Mutation by mutation: a minibinder against a DUF569 domain-containing protein

The target is a DUF569 domain-containing protein from rosids; the sequence shown may be one domain of it.

Target sequence: MDFFQKAKAVRLRSHHDKYLIADEDEESVTQERNGSAGAAKWTVEPVPGSSNLIRLKSAYGKYLTASSKPFLLGATGRKVLQTNPSRLDSSLAWEPIRDGALVKLKTRYGHFLRGNGGLPPWRNSVTHDIPHRSATQDWILWHVDVVDILTDQHQQPQPQPPSPLHHSDSLDFEPGSPSRSNRFFRQEVSS

Starting minibinder sequence: SIVRDKMKLGKYNVILYAAKMPNGNILAEAIDEDGNIIAIIFDPKTLKIKALFSDYEGILSNEEIKELAEELAKKALEKIESQ

The predicted pose of the binder on its target:
């Protein structure tokens, strides 16, 4: 709880140096390198009646959710989504557990928030999953970047949720080239 | 439809999950008794592995992981075709 006790909002950065992102589809959660976007900001809300549980609210007003839906076939975890249910239940509750300078985020199932790497379709996915996988134990460890603190009377109100910029010409530019950042993981096995 | 079966994969006892993907490839996931997984996407016509995810890095050599993945492709195809 220490990292979250005075935090009004945080960014969460995975082992892969990518931020937990509320996707603009207002349902999925992913990892991206650009942490300056409003989609990387998660508002911290304590769970009423609990000293050790929090909810994390996206800029779209939806909660980080440990869903029961399998990721792919289920052996590599269950989906983490953003949801806005009419009744807030324990699927929205996360227990921060300190691990040195880092944190694990535990679900009601005993699973942990996990930022997956490797190759597609695993790369950039976010799941909740068993506490230990031998080769990738660090993927459940997160850096907590405190964005706002509770003592900030001078902080401007958030001017708006991150909304997609609406332009008739959606390309300002770039040929944002696809990243070639996956050379550290096994690729297709060729004969 | 997802195939689920218990089997040997190399020296490991695993639970296999396998399914055909819309593009015709097969997705196969195997989880051992310690929770380690190996998962592949492969072409069932050639058995060529298109993608690999493995918890066995640091436990097995890259060649051993490749052999495990090739065995997984063959066994997953057999289970899919026996449905």
């Amino acid at each position: 709880m220490d990292f979250f006790q005075k935090a009004k909002a945080v960014r969460l950065r995975s082992h892969h140096d990518k931020y937990l992102i509320a996707d603009e589809d207002e349902e999925s959660v992913t990892q991206e390198r650009n942490g300056s976007a409003g989609a990387a900001k998660w508002t911290v809300e304590p769970v009423p009646g609990s000293s050790n549980l929090i909810r994390l609210k996206s800029a779209y007003g939806k909660y980080l959710t440990a869903s029961s839906k399998p990721f792919l076939l289920g052996a590599t975890g269950r989906k983490v989504l953003q949801t806005n249910p009419s009744r807030l239940d324990s699927s929205l509750a996360w227990e921060p557990i300190r691990d040195g300078a880092l944190v694990k985020l535990k679900t009601r199932y005993g699973h942990f928030l996990r930022g997956n790497g490797g190759l597609p379709p695993w790369r950039n996915s976010v799941t909740h999953d068993i506490p230990h996988r031998s080769a990738t134990q660090d993927w459940i460890l997160w850096h907590v970047d405190v964005v706002d603190i509770l003592t900030d009377q001078h902080q401007q109100p958030q001017p708006q949720p991150p909304s997609p910029l609406h332009h008739s010409d959606s390309l300002d530019f770039e040929p944002g080239s696809p990243s070639r950042s996956n050379r550290f993981f096994r690729q297709e096995v060729s004969s | 439809s997802i195939v689920r079966d218990k089997m040997k994969l190399g020296k490991y006892n695993v639970i296999l999950y396998a399914a055909k993907m819309p593009n015709g490839n097969i997705l196969a996931e195997a989880i051992d008794e310690d929770g380690n997984i190996i998962a592949i996407i492969f072409d069932p016509k050639t058995l060529k592995i298109k993608a690999l995810f493995s918890d066995y890095e640091g436990i097995l050599s890259n060649e051993e992981i490749k052999e495990l993945a090739e065995e997984l492709a063959k066994k997953a195809l057999e289970k899919i075709e026996s449905q």

All the structures and binding effects described here are computed predictions; none has been measured.

The first step makes two mutations in the starting design, p.Ile31Lys + p.Phe53Tyr. Binder Ile31, on strand 3, only grazes the target's Ala75. Binder Phe53, on strand 5, packs against the target's Thr76 and Trp122. Together the mutations are expected to enhance affinity, and both are carried forward. Lys31 still makes only slight contact with Ala75, while Tyr53 hydrogen-bonds to the target's Arg114 and packs against Trp122 and Trp139. The pose also shifts. A likely reason is that tyrosine keeps an aromatic ring beside the tryptophans and adds a polar group, but the pair was not separated here.

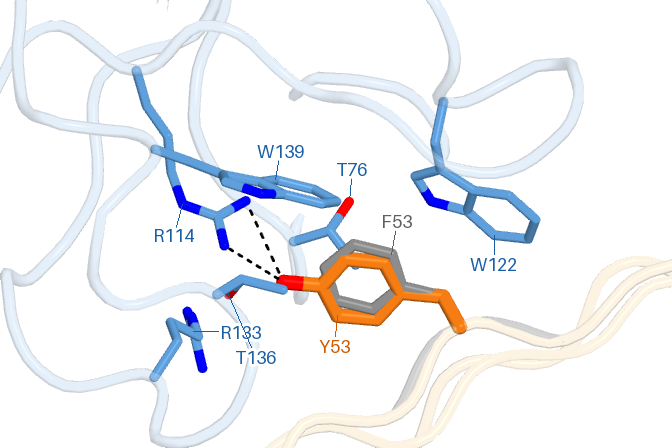
Close-up of p.Phe53Tyr with target residues including Arg114, Trp122 and Trp139; the old side chain is gray, the new one orange and the target's residues blue, with the old binder laid onto the new pose. Dashes in these pictures mark polar contacts in a single prediction; the text goes by what most predictions agree on, which may be fewer bonds.

The next step tries p.Glu29Asp. Binder Glu29, on strand 3, packs against the target's Leu73 and Ala75, and its side chain hydrogen-bonds to the backbone of both. The predicted effect is strongly negative, so the mutation is dropped. No reliable placement emerges for Asp29, so its contacts are unknown. Aspartate has the same charge but a shorter side chain, which perhaps cannot reach as well.

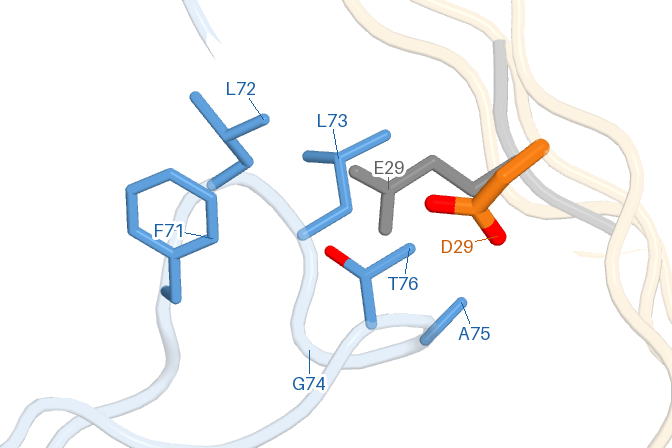
Close-up of p.Glu29Asp beside the target's Leu73, Gly74 and Ala75.

Glu29 changes again in p.Glu29Gly + p.Asp55Glu. Its contacts are those just described; binder Asp55, in a loop, lies at the margin of the target's Ser134, Ala135 and Thr136. This pair is predicted to weaken binding greatly, and the best design so far stands. Neither new residue can be placed with confidence. Glycine has no side chain to replace glutamate's contacts, which may account for much of the loss, but the share due to Glu55 is unknown.

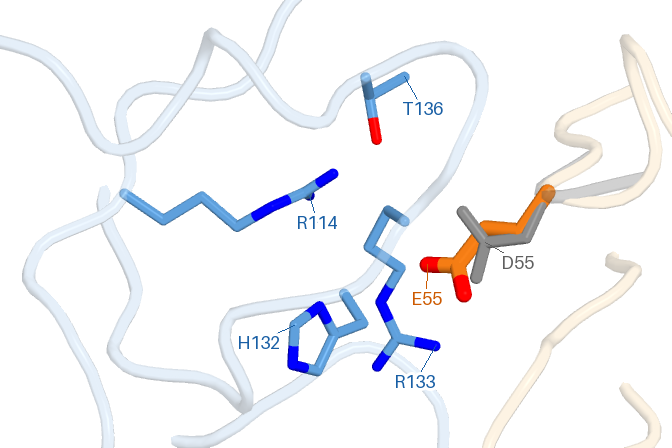
Close-up of p.Asp55Glu near the target's Arg114, His132, Arg133 and Thr136, with the variant laid onto the earlier design's pose.

Next comes p.Ala51Ser. Binder Ala51, on strand 5, has only marginal contact with the target's Pro120 and Trp122. Predicted affinity is much higher with serine, which joins the best design. The Ser51 side chain hydrogen-bonds to the backbone of Pro120, and elsewhere binder Asp55 gains a hydrogen bond to the target's His132. Serine probably helps by adding a small polar group where alanine had none.

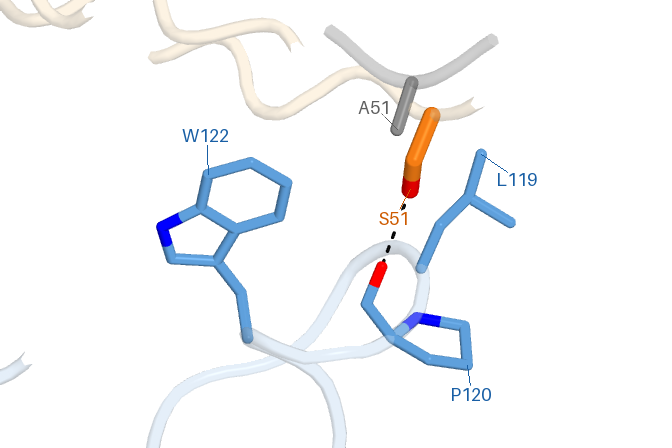
Close-up of p.Ala51Ser beside the target's Leu119, Pro120 and Trp122.

In the following step, p.Ile37Val trims a side chain on strand 4. Binder Ile37 packs against the target's Ala75 and Thr76. The mutation is predicted to strengthen binding and is kept. Val37 packs against the same two residues, and binder Lys31 now hydrogen-bonds to the backbone of Ala75. Valine is slightly smaller and still nonpolar, so it may simply fit a little better, though the contacts at this position do not show why.

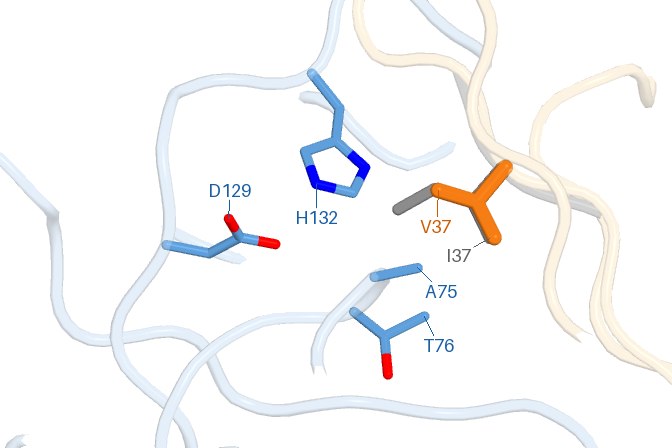
Close-up of p.Ile37Val beside the target's Ala75 and Thr76.

Two strands change at once in p.Leu27Val + p.Ser51Phe. Binder Leu27, on strand 3, packs against the target's Leu72, Leu73 and Trp122; binder Ser51 has its hydrogen bond to the backbone of Pro120. The pair is predicted to diminish binding severely, and neither mutation is kept. Val27 retains only Leu73, Phe51 packs against Pro120 without the hydrogen bond, and Lys31 loses its bond to Ala75. The smaller valine probably covers less of the nonpolar surface, but Phe51 may be just as much to blame.

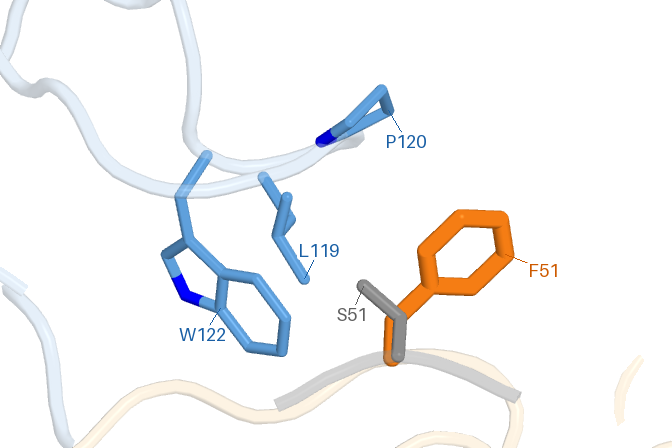
Close-up of p.Ser51Phe beside the target's Leu119, Pro120 and Trp122.

Two loop positions follow, in p.Asp34Phe + p.Asp55Ala. Binder Asp34 makes only slight contact with the target's Arg133. Binder Asp55 now forms a salt bridge with the target's Arg114 and hydrogen bonds to His132 and Thr136. Predicted affinity is lower, and the double mutant is set aside. Phe34 packs against Arg133, while Ala55 makes only faint contact with Ser134, Ala135 and Thr136. Losing a negative charge opposite arginine is a plausible cause, although the effect of Phe34 is not isolated.

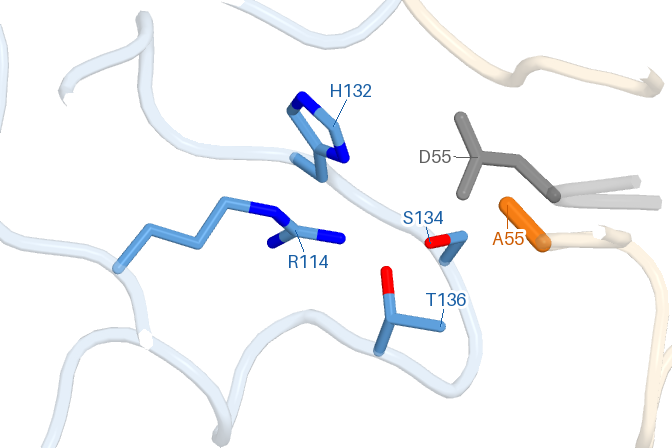
Close-up of p.Asp55Ala near the target's Arg114, His132, Ser134 and Thr136.

The next step, p.Lys31Ile, restores the starting residue on strand 3. Binder Lys31 hydrogen-bonds to the backbone of the target's Ala75. Predicted affinity is essentially unchanged, so lysine stays. Ile31 only brushes Ala75. Binder Tyr17 also loses its packing on Ala75, and Asp55 loses its salt bridge with Arg114 and its hydrogen bond to Thr136. The contacts alone would suggest a cost, and they do not explain why none is predicted.

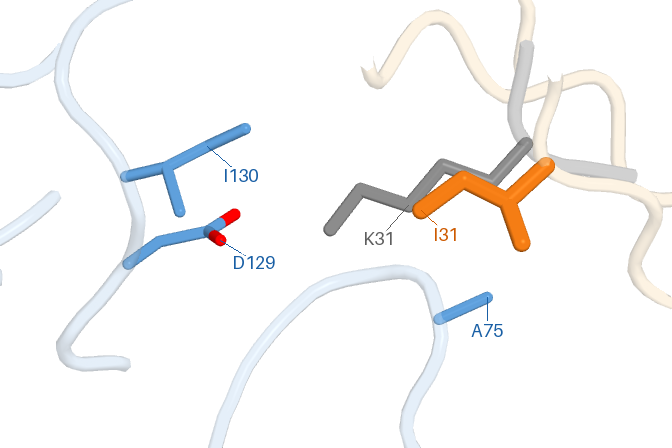
Close-up of p.Lys31Ile near the target's Ala75, Asp129 and Ile130.

Strand 4 is altered twice in p.Val37Leu + p.Ile41Thr. Binder Val37 packs against the target's Ala75 and Thr76, and binder Ile41 against Pro121. Together the mutations are expected to reduce affinity greatly, and the best design so far is unchanged. Both new residues keep their partners' contacts, but the pose shifts. Ser51 gains packing on Leu119 and Tyr53 a hydrogen bond to Thr136, while Glu29 loses its hydrogen bonds to the backbone of Leu73 and Gly74, and Lys31 its bond to Ala75. Those losses may matter most; which mutation causes them is unresolved.

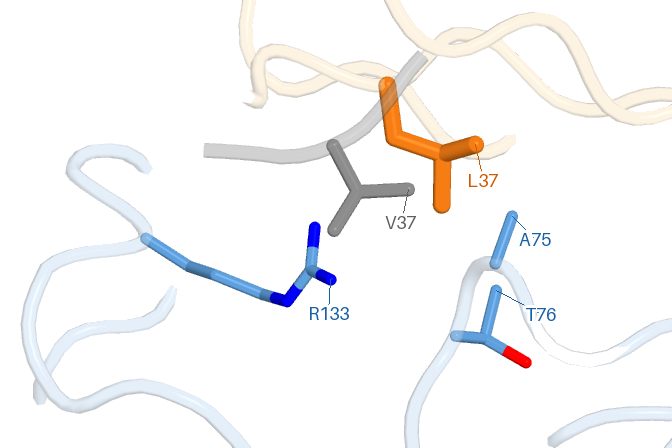
Close-up of p.Val37Leu near the target's Ala75, Thr76 and Arg133.

Also on strand 4 is p.Asn36Asp. Binder Asn36 has slight contact with the target's Arg133 and Ser134. The predicted effect is positive, and aspartate is carried forward. Asp36 packs against Ser134 and hydrogen-bonds to both its side chain and its backbone. The backbone of Asp55 gains a hydrogen bond to that of Ala135, and binder Ile59 packs on Ser134, though Lys31 again loses its bond to Ala75. A negative charge probably suits this polar area next to a positively charged arginine.

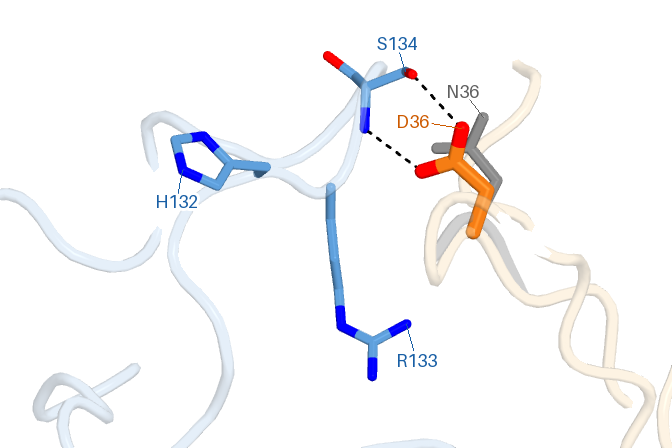
Close-up of p.Asn36Asp near the target's His132, Arg133 and Ser134.

Two alanines grow in p.Ala19Met + p.Ala39Ile. Binder Ala19, on strand 2, packs against the target's Leu73; binder Ala39, on strand 4, packs against Trp122. This change is predicted to weaken binding sharply and is not adopted. Met19 and Ile39 touch the same residues as before, yet Tyr17 loses Ala75, Leu27 loses Trp122, and the Gly35 backbone loses a hydrogen bond to Arg133. The added bulk may crowd its neighbors, at one position or both.

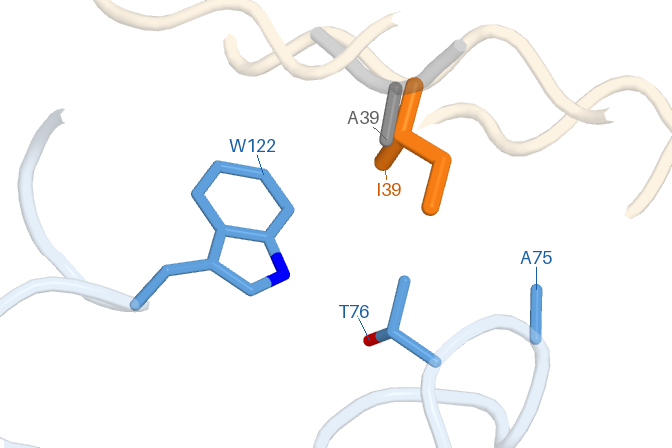
Close-up of p.Ala39Ile near the target's Ala75, Thr76 and Trp122.

The next step is p.Tyr17His, on strand 2. Binder Tyr17 packs against the target's Leu73 and Ala75. No real change in affinity is predicted, and tyrosine remains. His17 keeps Leu73 but gives up Ala75, so that second contact probably contributes little.

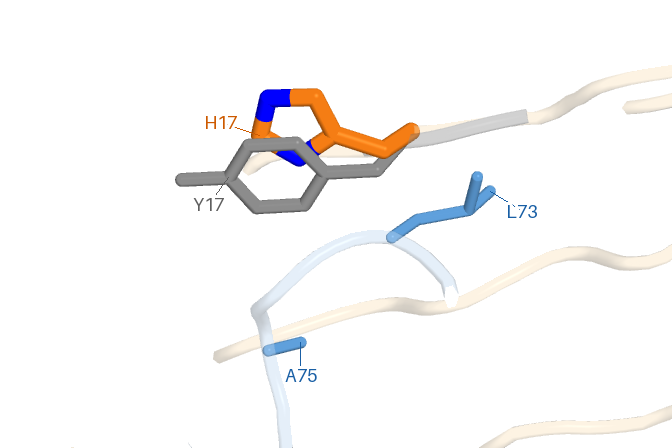
Close-up of p.Tyr17His beside the target's Leu73 and Ala75.

Leu27 is tested by itself in p.Leu27Phe. In the best design so far, it packs against the target's Leu72, Leu73 and Trp122. The mutation is predicted to weaken binding severely, so leucine is retained. Phe27 keeps all three partners and adds Pro121, which means that the contact list does not explain the loss. The larger, rigid ring may fit this nonpolar patch poorly.

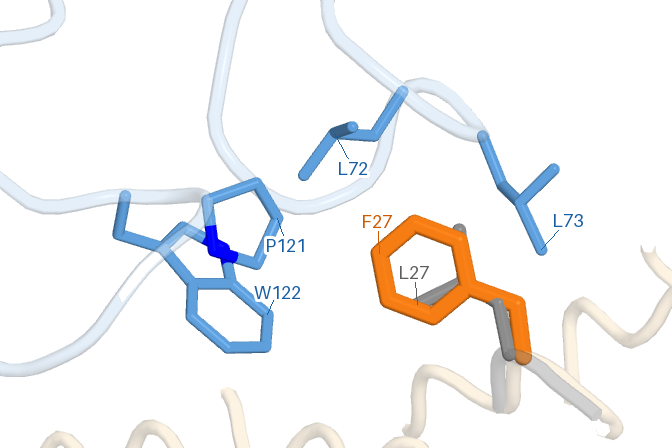
Close-up of p.Leu27Phe beside the target's Leu72, Leu73, Pro121 and Trp122.

Tyr17 returns in p.Tyr17Glu, which puts a negative charge where the binder's tyrosine packs on the target's Leu73 and Ala75. Once more, predicted affinity stays about the same, and the best design so far is kept. Glu17 packs only on Leu73, as His17 did. The position seems to tolerate quite different side chains.

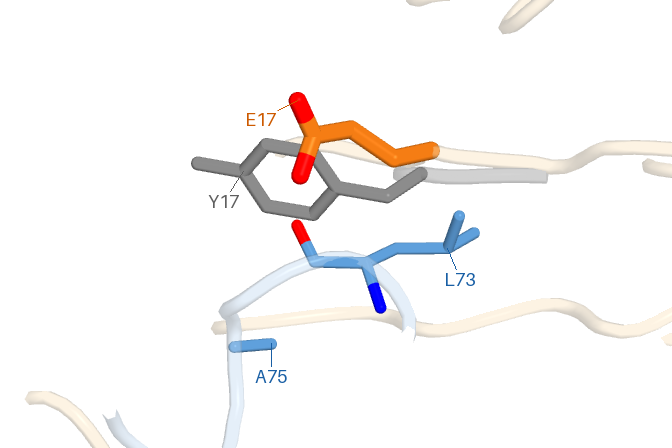
Close-up of p.Tyr17Glu beside the target's Leu73 and Ala75.

The next pair is p.Leu27Phe + p.Lys31Val. Binder Leu27 has the nonpolar contacts already described, and binder Lys31 now sits close to the target's Arg133, which carries the same charge. The pair is expected to reduce affinity greatly, and it is rejected. Phe27 packs on Leu72, Leu73 and Trp122, and Val31 packs on Ala75, while Tyr17 loses Ala75. Since p.Leu27Phe alone had a similar predicted effect, it probably accounts for much of this one; removing the like charge does not offset it.

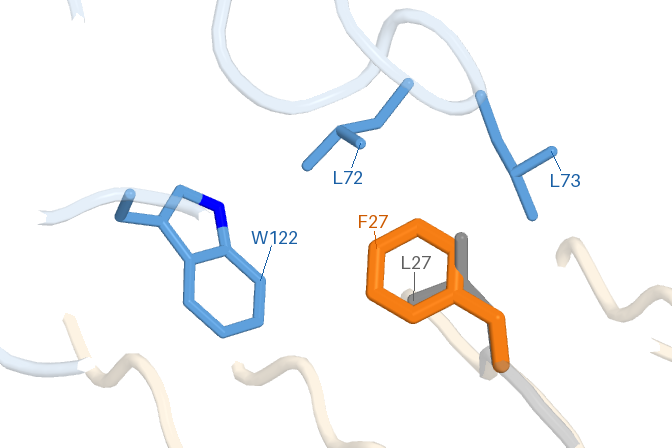
Close-up of p.Leu27Phe beside the target's Leu72, Leu73 and Trp122, with the old binder laid onto the new pose.

In p.Glu29Arg, the charge on strand 3 is reversed. Binder Glu29 now hydrogen-bonds to the backbone of the target's Leu73, Gly74 and Ala75, and packs on Leu73 and Ala75. Binding is predicted to weaken, and glutamate stays. Arg29 packs on all three residues but hydrogen-bonds only to the backbone of Leu73. Elsewhere, Tyr17 loses its packing on Leu73 and Ala75, and a backbone hydrogen bond to Arg133 passes from Gly35 to Asp34; Ile41 gains packing on Trp122, and Tyr53 a hydrogen bond to Thr136. Arginine, longer and oppositely charged, is probably a poorer match for this loop.

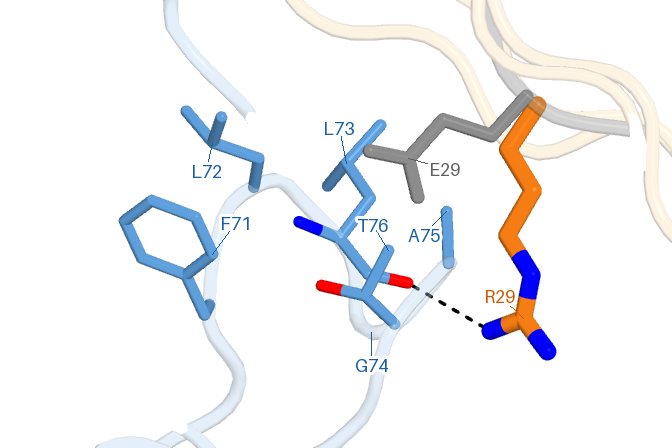
Close-up of p.Glu29Arg beside the target's Leu73, Gly74 and Ala75.

Then comes p.Glu57Gln, in a loop, where binder Glu57 just reaches the target's Ala135. Predicted affinity is about the same, and the mutation is not carried forward. Gln57 makes the same faint contact. Removing a charge probably matters little where the side chain hardly meets the target.

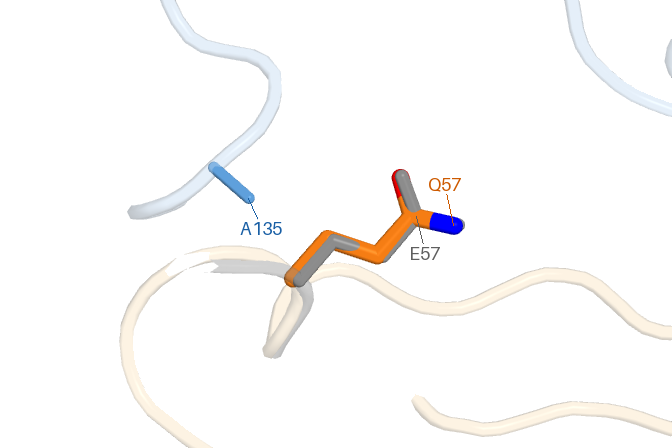
Close-up of p.Glu57Gln near the target's Ala135.

With every step told, the overall best is the design that followed p.Asn36Asp. It carries p.Ile31Lys, p.Asn36Asp, p.Ile37Val, p.Ala51Ser and p.Phe53Tyr, and its predicted affinity is much higher than that of the starting design.

Best minibinder sequence: SIVRDKMKLGKYNVILYAAKMPNGNILAEAKDEDGDVIAIIFDPKTLKIKSLYSDYEGILSNEEIKELAEELAKKALEKIESQ

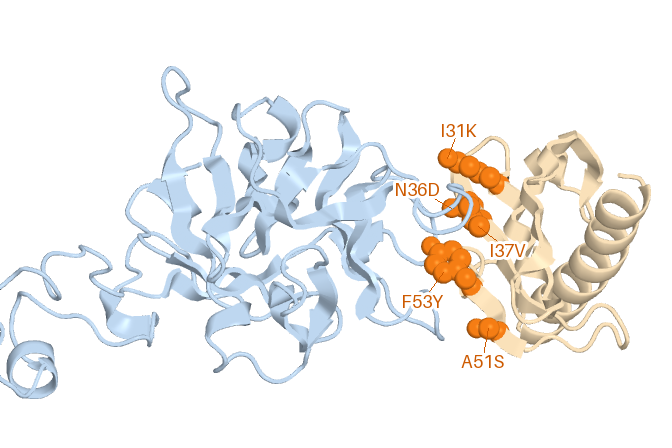
The whole final complex, with the target pale blue, the binder pale orange and the side chains that differ from the start shown as orange spheres.

What does this target want from a binder? The predictions favor a glutamate at binder position 29, facing the backbone of the target's Leu73 to Ala75: aspartate and arginine both fared worse, as did glycine in a pair. They favor leucine at 27 against Leu72, Leu73 and Trp122; phenylalanine did worse alone, and valine did worse in a pair.

Small polar or acidic groups suit the surrounding loops: serine at 51 by Pro120, and aspartate at 36 by Ser134. Aspartate at 55, near Arg114 and Arg133, also looks valuable, though its replacements were only tried alongside other mutations. Tyrosine at 53 fits between Arg114 and the two tryptophans, but it arrived together with Lys31. Since returning residue 31 to isoleucine later made little difference, tyrosine may deserve more of the credit.

Valine is favored over isoleucine at 37. Leucine there, larger residues at 19 and 39, and threonine at 41 appeared only in pairs that did worse, so caution is sensible but the blame is unassigned. Positions 17 and 57 appear tolerant of the changes tried. Above all, the predictions advise against altering Glu29 or Leu27, and against judging a mutation by its number of contacts alone.